# Nanobody design against a methylated-DNA-[protein]-cysteine S-methyltransferase domain

The target is a methylated-DNA-[protein]-cysteine S-methyltransferase DNA binding domain-containing protein from the FCB group.

Target sequence: MLKGFFKKVHEIVAGIPPGSVMTYGQIAAMAGNPRASRAVGYALRAVPDGVDIPWHRVVNSKGEISSRRTMQGDDDRVLQRVLLESEGVVFNRLSRIDLKKYQLVPEEHPAL

Starting nanobody, numbered sequentially along the chain: EVQLVESGGGLVQAGGSLRLSCVASGISLSNKPLAWYRQPPGNERDWVATIVDEKTYYADSVKGRFTVSRDNAKNTLYLQMNSLEPEDTATYYCWDTYRRIWGQGTLVTVSS

All structures and outcomes here come from computational prediction, and none has been measured in an experiment.

## Round 1: V52->H

Predicted binding is reduced by V52->H, and the starting design remains the template. The binder's V52, in CDR2, only grazes target L83 and S86. With histidine there, the complex cannot be modelled reliably. The larger ring may fit poorly against this target helix.

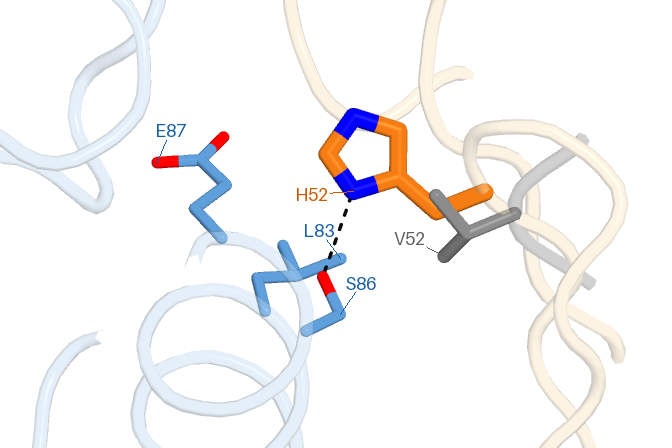
V52->H near target L83, S86 and E87, with the old side chain gray, the new one orange and target residues blue. Throughout, dashed lines are the polar contacts of just the one model drawn; a bond that most other predictions lack is treated as absent in the text.

## Round 2: Y98->G/R99->N

Y98->G/R99->N gives a large predicted loss and is dropped. In the template's CDR3, Y98 lies against target D52, I53, P54 and H56 and hydrogen bonds to target R57. Binder R99 rests on target G50 and forms a salt bridge with target D52. The variant has no dependable pose. Losing the aromatic ring is a plausible cause, but the two mutations are not separated.

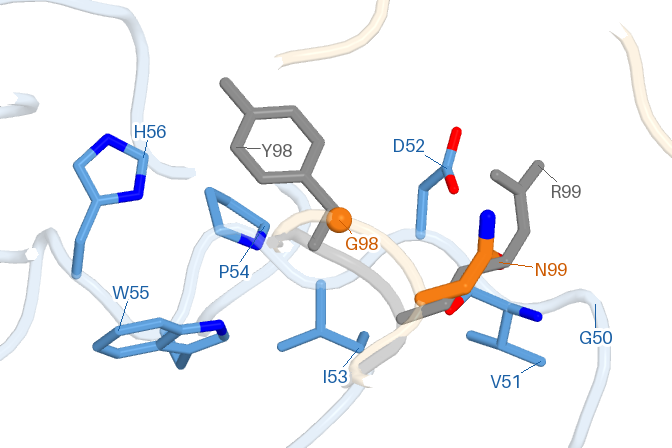
Y98->G/R99->N, overlaid on the template's pose, beside the target stretch from G50 to H56.

## Round 3: T97->I

T97->I is predicted to diminish binding, so the template stands. The binder's T97, in CDR3, makes a backbone hydrogen bond to target W55 and sits against target L79. Isoleucine might seem suited to such hydrophobic neighbors, but the variant's placement is too uncertain to show what it does there.

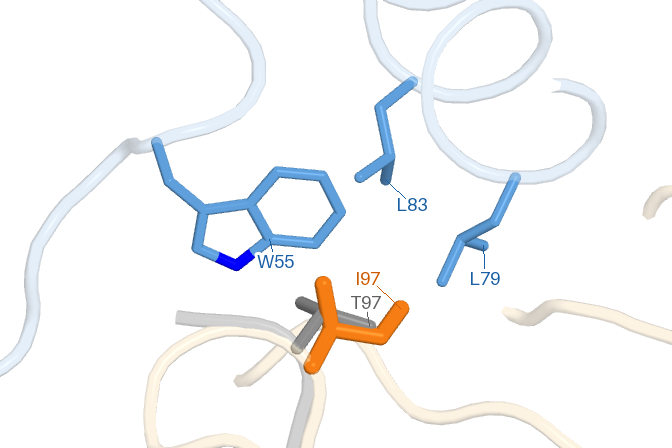
T97->I with target W55, L79 and L83.

## Round 4: V52->T/K55->G/Y98->W

Predicted binding is improved by V52->T/K55->G/Y98->W, and this design becomes the template. In CDR2, T52 brushes target L83 and S86 as valine did, while binder position 55 has no consistent target contact before or after. In CDR3, W98 covers the same target residues as tyrosine (D52, I53, P54 and H56), but its hydrogen bond goes to target H56 instead of R57. The broader indole ring may suit this loop, though any of the three mutations could contribute.

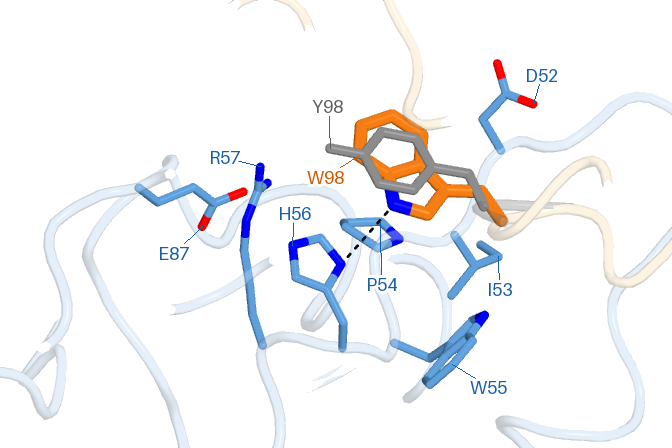
Y98->W among target D52, I53, P54, H56 and R57.

## Round 5: K32->A

K32->A is computed to be strongly unfavorable and is not kept. The binder's K32, in CDR1, forms a salt bridge with target D52. Alanine has neither the charge nor the reach for this, and no reliable complex emerges. Binder D96 also lies near target D52, so the lysine may help offset the repulsion between these two acids.

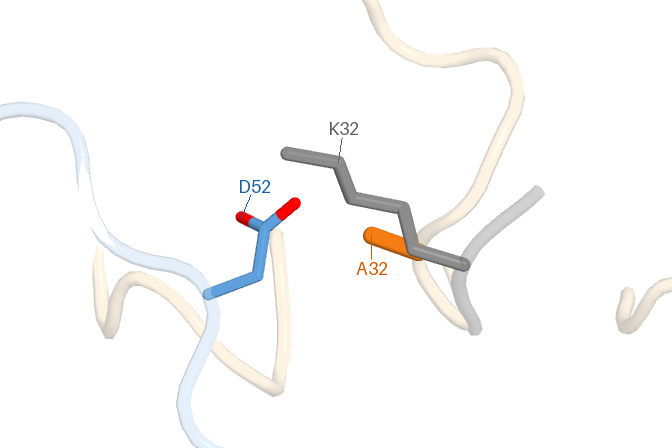
K32->A, overlaid on the template's pose, next to target D52.

## Round 6: W95->L/T97->N/W98->Y

The W95->L/T97->N/W98->Y variant is a poorer predicted binder and is set aside. All three mutations lie in CDR3. W95 lightly touches target D76 and L79, whereas leucine brushes only L79. N97 retains threonine's backbone bond to target W55 and its contacts with W55 and L79, and adds target L83. Y98 covers the same loop as tryptophan but lacks the hydrogen bond to target H56.

Elsewhere, binder T50 gains contact with target V82, while binder R100 loses its hydrogen bond to the backbone of target L44. The lost bonds may outweigh the added packing.

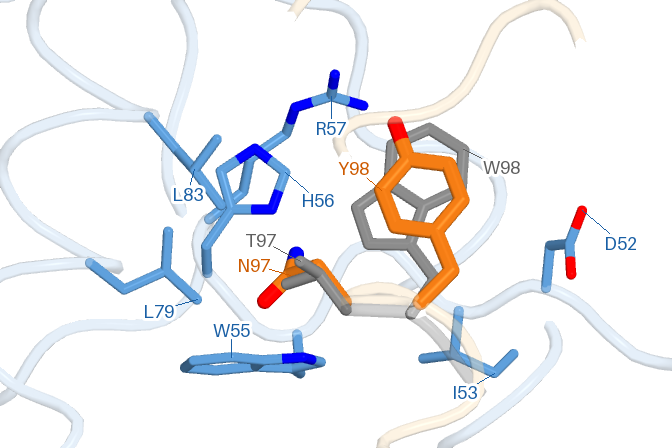
W98->Y/T97->N with target D52, I53, W55, H56, L79 and L83.

## Round 7: P33->G/T52->G/Y57->F

With P33->G/T52->G/Y57->F, predicted binding falls sharply, and the template is retained. These binder residues face the same target helix: P33 in CDR1 meets L83, T52 skims L83 and S86, and Y57 in CDR2 lies on V82 and S86. The variant cannot be placed with confidence. The glycines may loosen the loops, and phenylalanine lacks tyrosine's hydroxyl, but their separate effects are unknown.

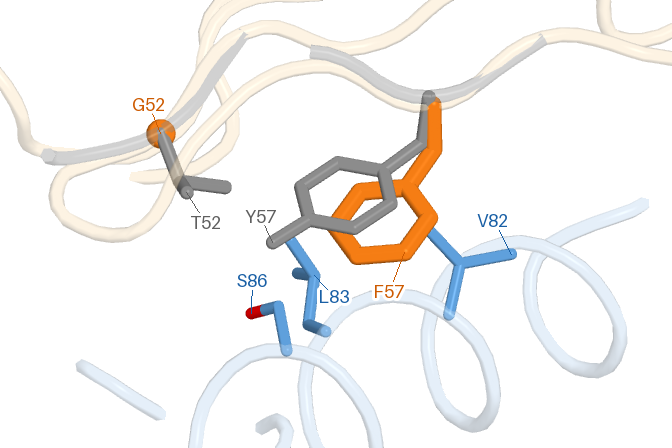
Y57->F/T52->G, overlaid on the template's pose, facing target V82, L83 and S86.

## Round 8: L29->I/R99->K

L29->I/R99->K is predicted to diminish binding greatly and is discarded. Binder position 29, in CDR1, makes no lasting target contact with either side chain. R99 rests on target G50 and pairs with target D52, whereas K99 only skims the target loop from P48 to D52. Binder R100 also loses its bond to the backbone of target L44. Lysine keeps the charge but apparently cannot reproduce arginine's fit.

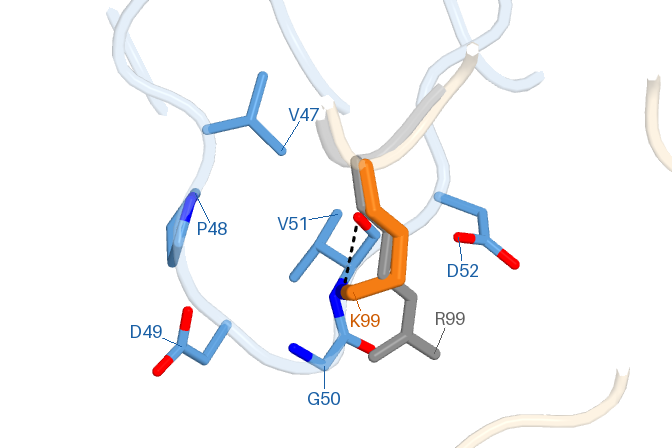
R99->K along the target loop from V47 to D52.

## Round 9: Y57->F/R100->A

A large predicted loss follows Y57->F/R100->A, leaving the template in place. The binder's R100, in CDR3, hydrogen bonds to the backbone of target L44, lies against target R45 and W55, and forms a salt bridge with target D76. Alanine can replace little of this, and the variant yields no trustworthy pose. Losing the arginine is the likelier cause, although the mutation of binder Y57, over target V82 and S86, may also matter.

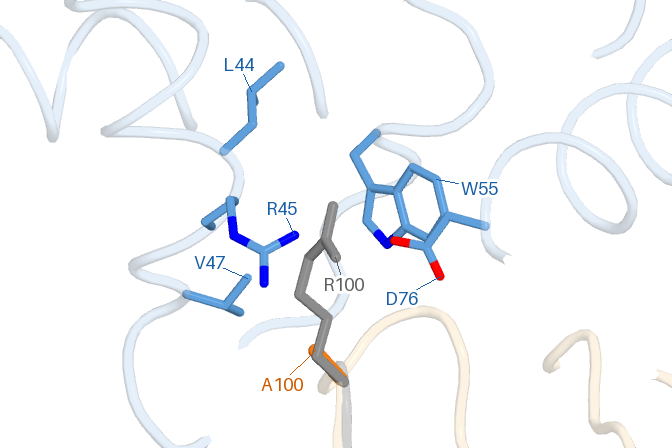
R100->A, overlaid on the template's pose, with target L44, R45, W55 and D76.

## Round 10: T97->N

On its own, T97->N reduces predicted binding and is not adopted. Binder N97 keeps the backbone bond and packing with target W55, but trades contact with target L79 for L83. A polar amide probably suits this hydrophobic patch less well than threonine, with its branched shape and methyl group. This mutation may also account for some of the predicted loss in round 6.

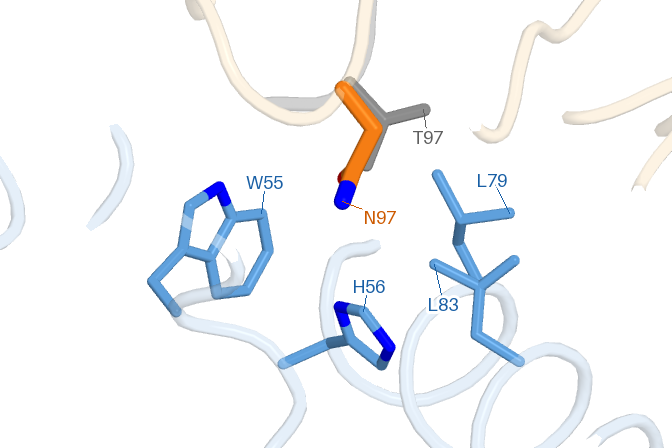
T97->N with target W55, H56, L79 and L83.

## Round 11: R99->K

R99->K alone gives a much poorer predicted binder, so the template keeps its arginine. K99 hydrogen bonds to the backbone of target P48, giving up the contact with target G50 and the salt bridge with target D52. L29->I is therefore not needed to explain round 8. Engaging G50 and D52 seems to matter more here than simply carrying a positive charge.

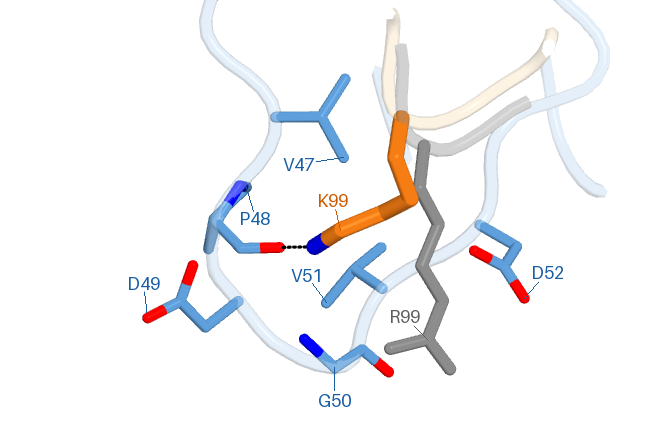
R99->K beside target P48, G50 and D52.

## Round 12: T52->E

T52->E is computed to be highly unfavorable and is rejected. Binder T52 makes only glancing contact with target L83 and S86, yet with glutamate the binding arrangement becomes uncertain. Together with histidine in round 1, this suggests that the position tolerates larger polar side chains poorly. Nearby target E87 might also repel the new charge.

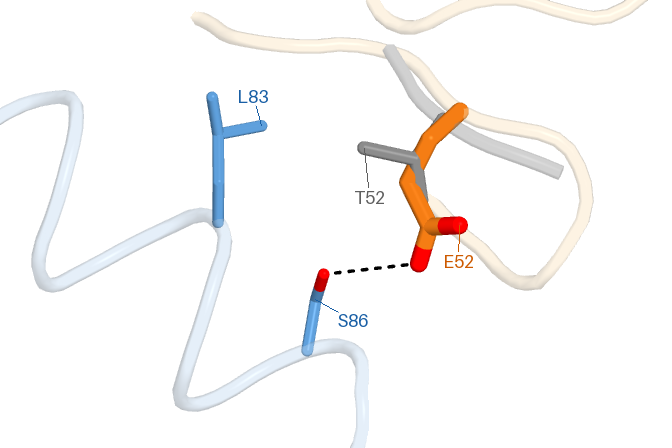
T52->E near target L83 and S86.

## Round 13: Y57->V/T97->I

Predicted binding is greatly reduced by Y57->V/T97->I, and neither mutation is carried forward. Binder V57 still meets target V82 but no longer reaches S86. I97 keeps threonine's interactions with target W55 and L79 and adds L83, while the binder's framework residue W47 loses contact with target V78. Thinner coverage of the helix may contribute, but T97->I already gave a predicted loss in round 3, so removing the tyrosine need not be the whole explanation.

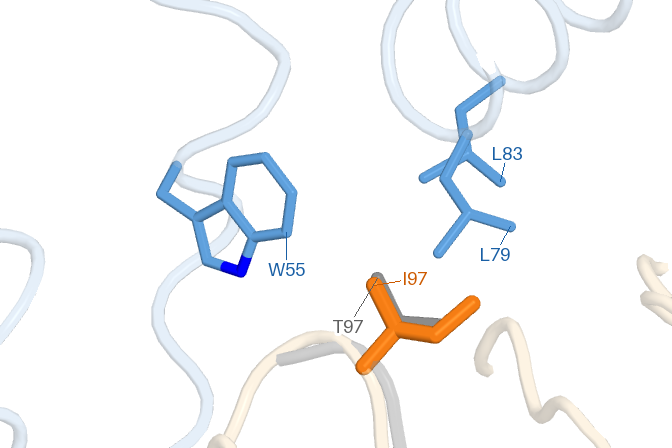
T97->I beside target W55, L79 and L83.

## Round 14: K32->R/T52->V/W98->Y

K32->R/T52->V/W98->Y brings a steep predicted loss, and the template stays. No reliable pose shows whether binder R32 keeps lysine's salt bridge with target D52. The other mutations restore starting residues: V52 near target L83 and S86, and Y98 at the target loop from D52 to H56. Since the starting design accommodates both, arginine is a reasonable suspect, but undoing part of round 4 could also be costly.

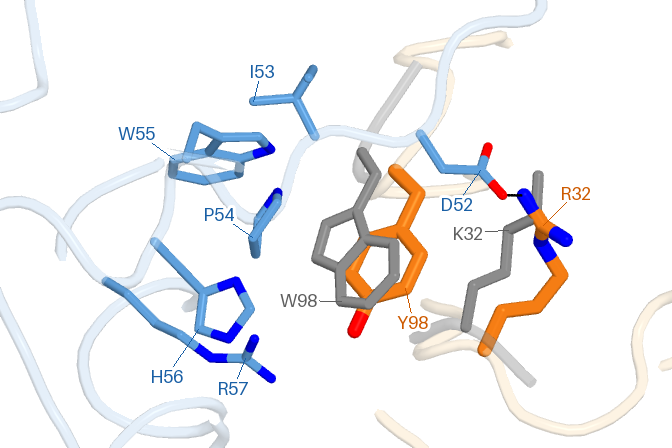
W98->Y/K32->R beside the target stretch from D52 to R57.

## Round 15: E54->R/T97->V

E54->R/T97->V is predicted to boost binding and becomes the new template. In CDR2, E54 only brushes target S86, whereas R54 lies against target E87. No salt bridge is modelled, but a positive residue plausibly suits that acidic neighbor.

Binder V97 preserves the backbone bond to target W55 and the packing on W55 and L79. Valine has threonine's shape with a methyl in place of the hydroxyl, which may suit this hydrophobic patch. Binder W47 also gains contact with target L79, and binder W95 with target W55 and L79. Neither mutation can be credited alone.

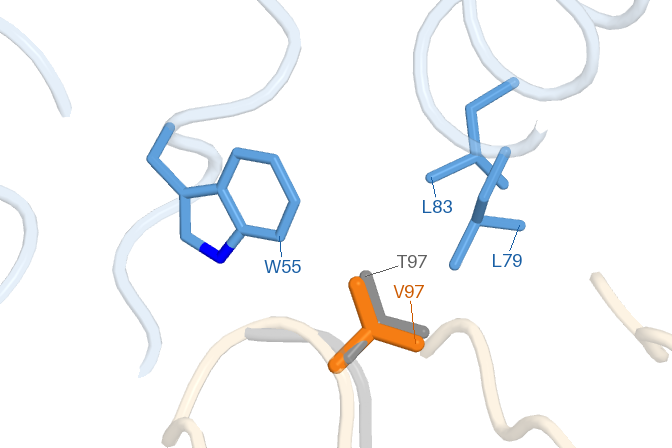
T97->V with target W55, L79 and L83.

## Round 16: V97->I/R99->N

Predicted binding is essentially unchanged by V97->I/R99->N, so the template is kept. Binder I97 retains valine's interactions and adds target L83. N99 gives up the salt bridge but hydrogen bonds to target D52 and to the backbone of target G50 and V51, while still resting on G50.

Unlike lysine, asparagine thus stays engaged with the residues that arginine holds, suggesting that the charge is replaceable. Isoleucine's effect at binder position 97 may depend on its surroundings, or the two mutations may offset each other.

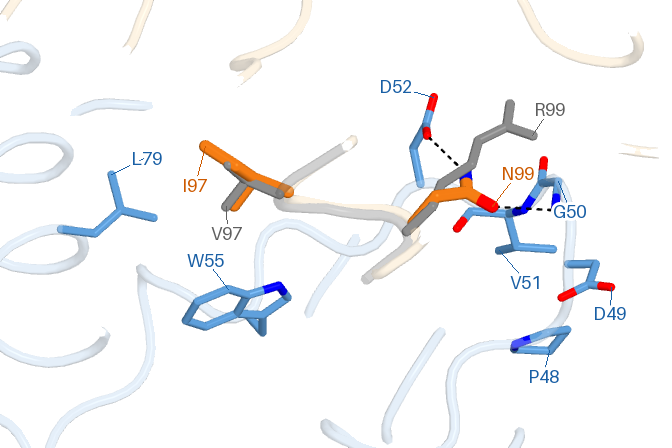
R99->N/V97->I with target G50, V51, D52, W55 and L79.

## Round 17: W95->Q

W95->Q gives a predicted gain and is carried forward. The binder's W95, at the base of CDR3, lies against target W55 and L79, while glutamine only grazes L79. The contacts do not explain why less packing should help. A smaller side chain might let neighboring residues settle more comfortably, but that is conjecture.

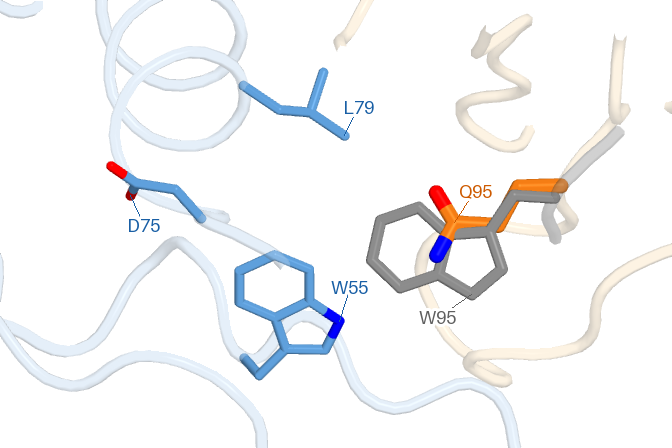
W95->Q with target W55, D75 and L79.

## The best design

The round 17 design is the best overall. It carries V52->T/E54->R/K55->G/W95->Q/T97->V/Y98->W, has a confidently modelled interface, and is a far better predicted binder than the starting nanobody.

Final sequence: EVQLVESGGGLVQAGGSLRLSCVASGISLSNKPLAWYRQPPGNERDWVATITDRGTYYADSVKGRFTVSRDNAKNTLYLQMNSLEPEDTATYYCQDVWRRIWGQGTLVTVSS

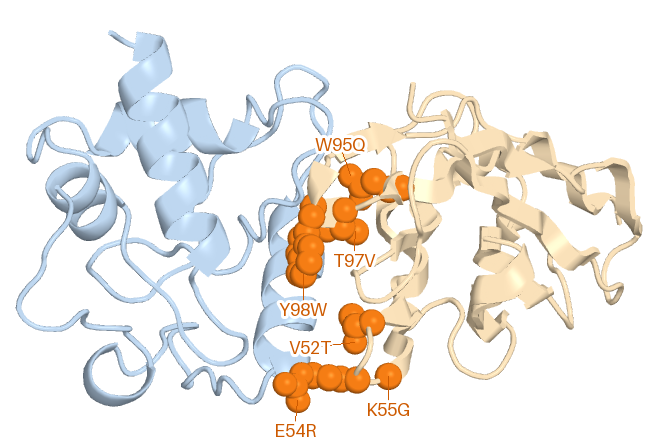
The final complex, with the target pale blue, the binder pale orange and side chains that differ from the start shown as orange spheres.

## What this target wants from a binder

Around target D52, the predictions favor lysine at binder position 32 and a residue at 99 that engages both target G50 and D52. Arginine does this, and asparagine is tolerated in one combination. They also favor a broad aromatic at binder position 98, tryptophan in the best design, over the target loop from D52 to H56. Binder R100 appears worth keeping for its links to target L44, W55 and D76.

On the hydrophobic surface formed by target W55, V78, L79, V82 and L83, the favored design places a compact valine at binder position 97, supported by P33, Y37, W47, T50 and Y57. Binder position 52 seems best kept small and branched, and glutamine is preferred to tryptophan at 95. At the edges, binder R54 meets target E87, while framework residues E44 and R45 form salt bridges with target R69 and D74, respectively. These framework pairs are never tested by mutation.

The predictions argue against alanine at binder position 32, histidine or glutamate at 52, asparagine or isoleucine in place of threonine at 97, and lysine at 99. Less directly, they discourage stripping the large side chains from binder positions 57, 98 and 100. Neither preserving a charge nor adding contact is enough to ensure good predicted binding against this target.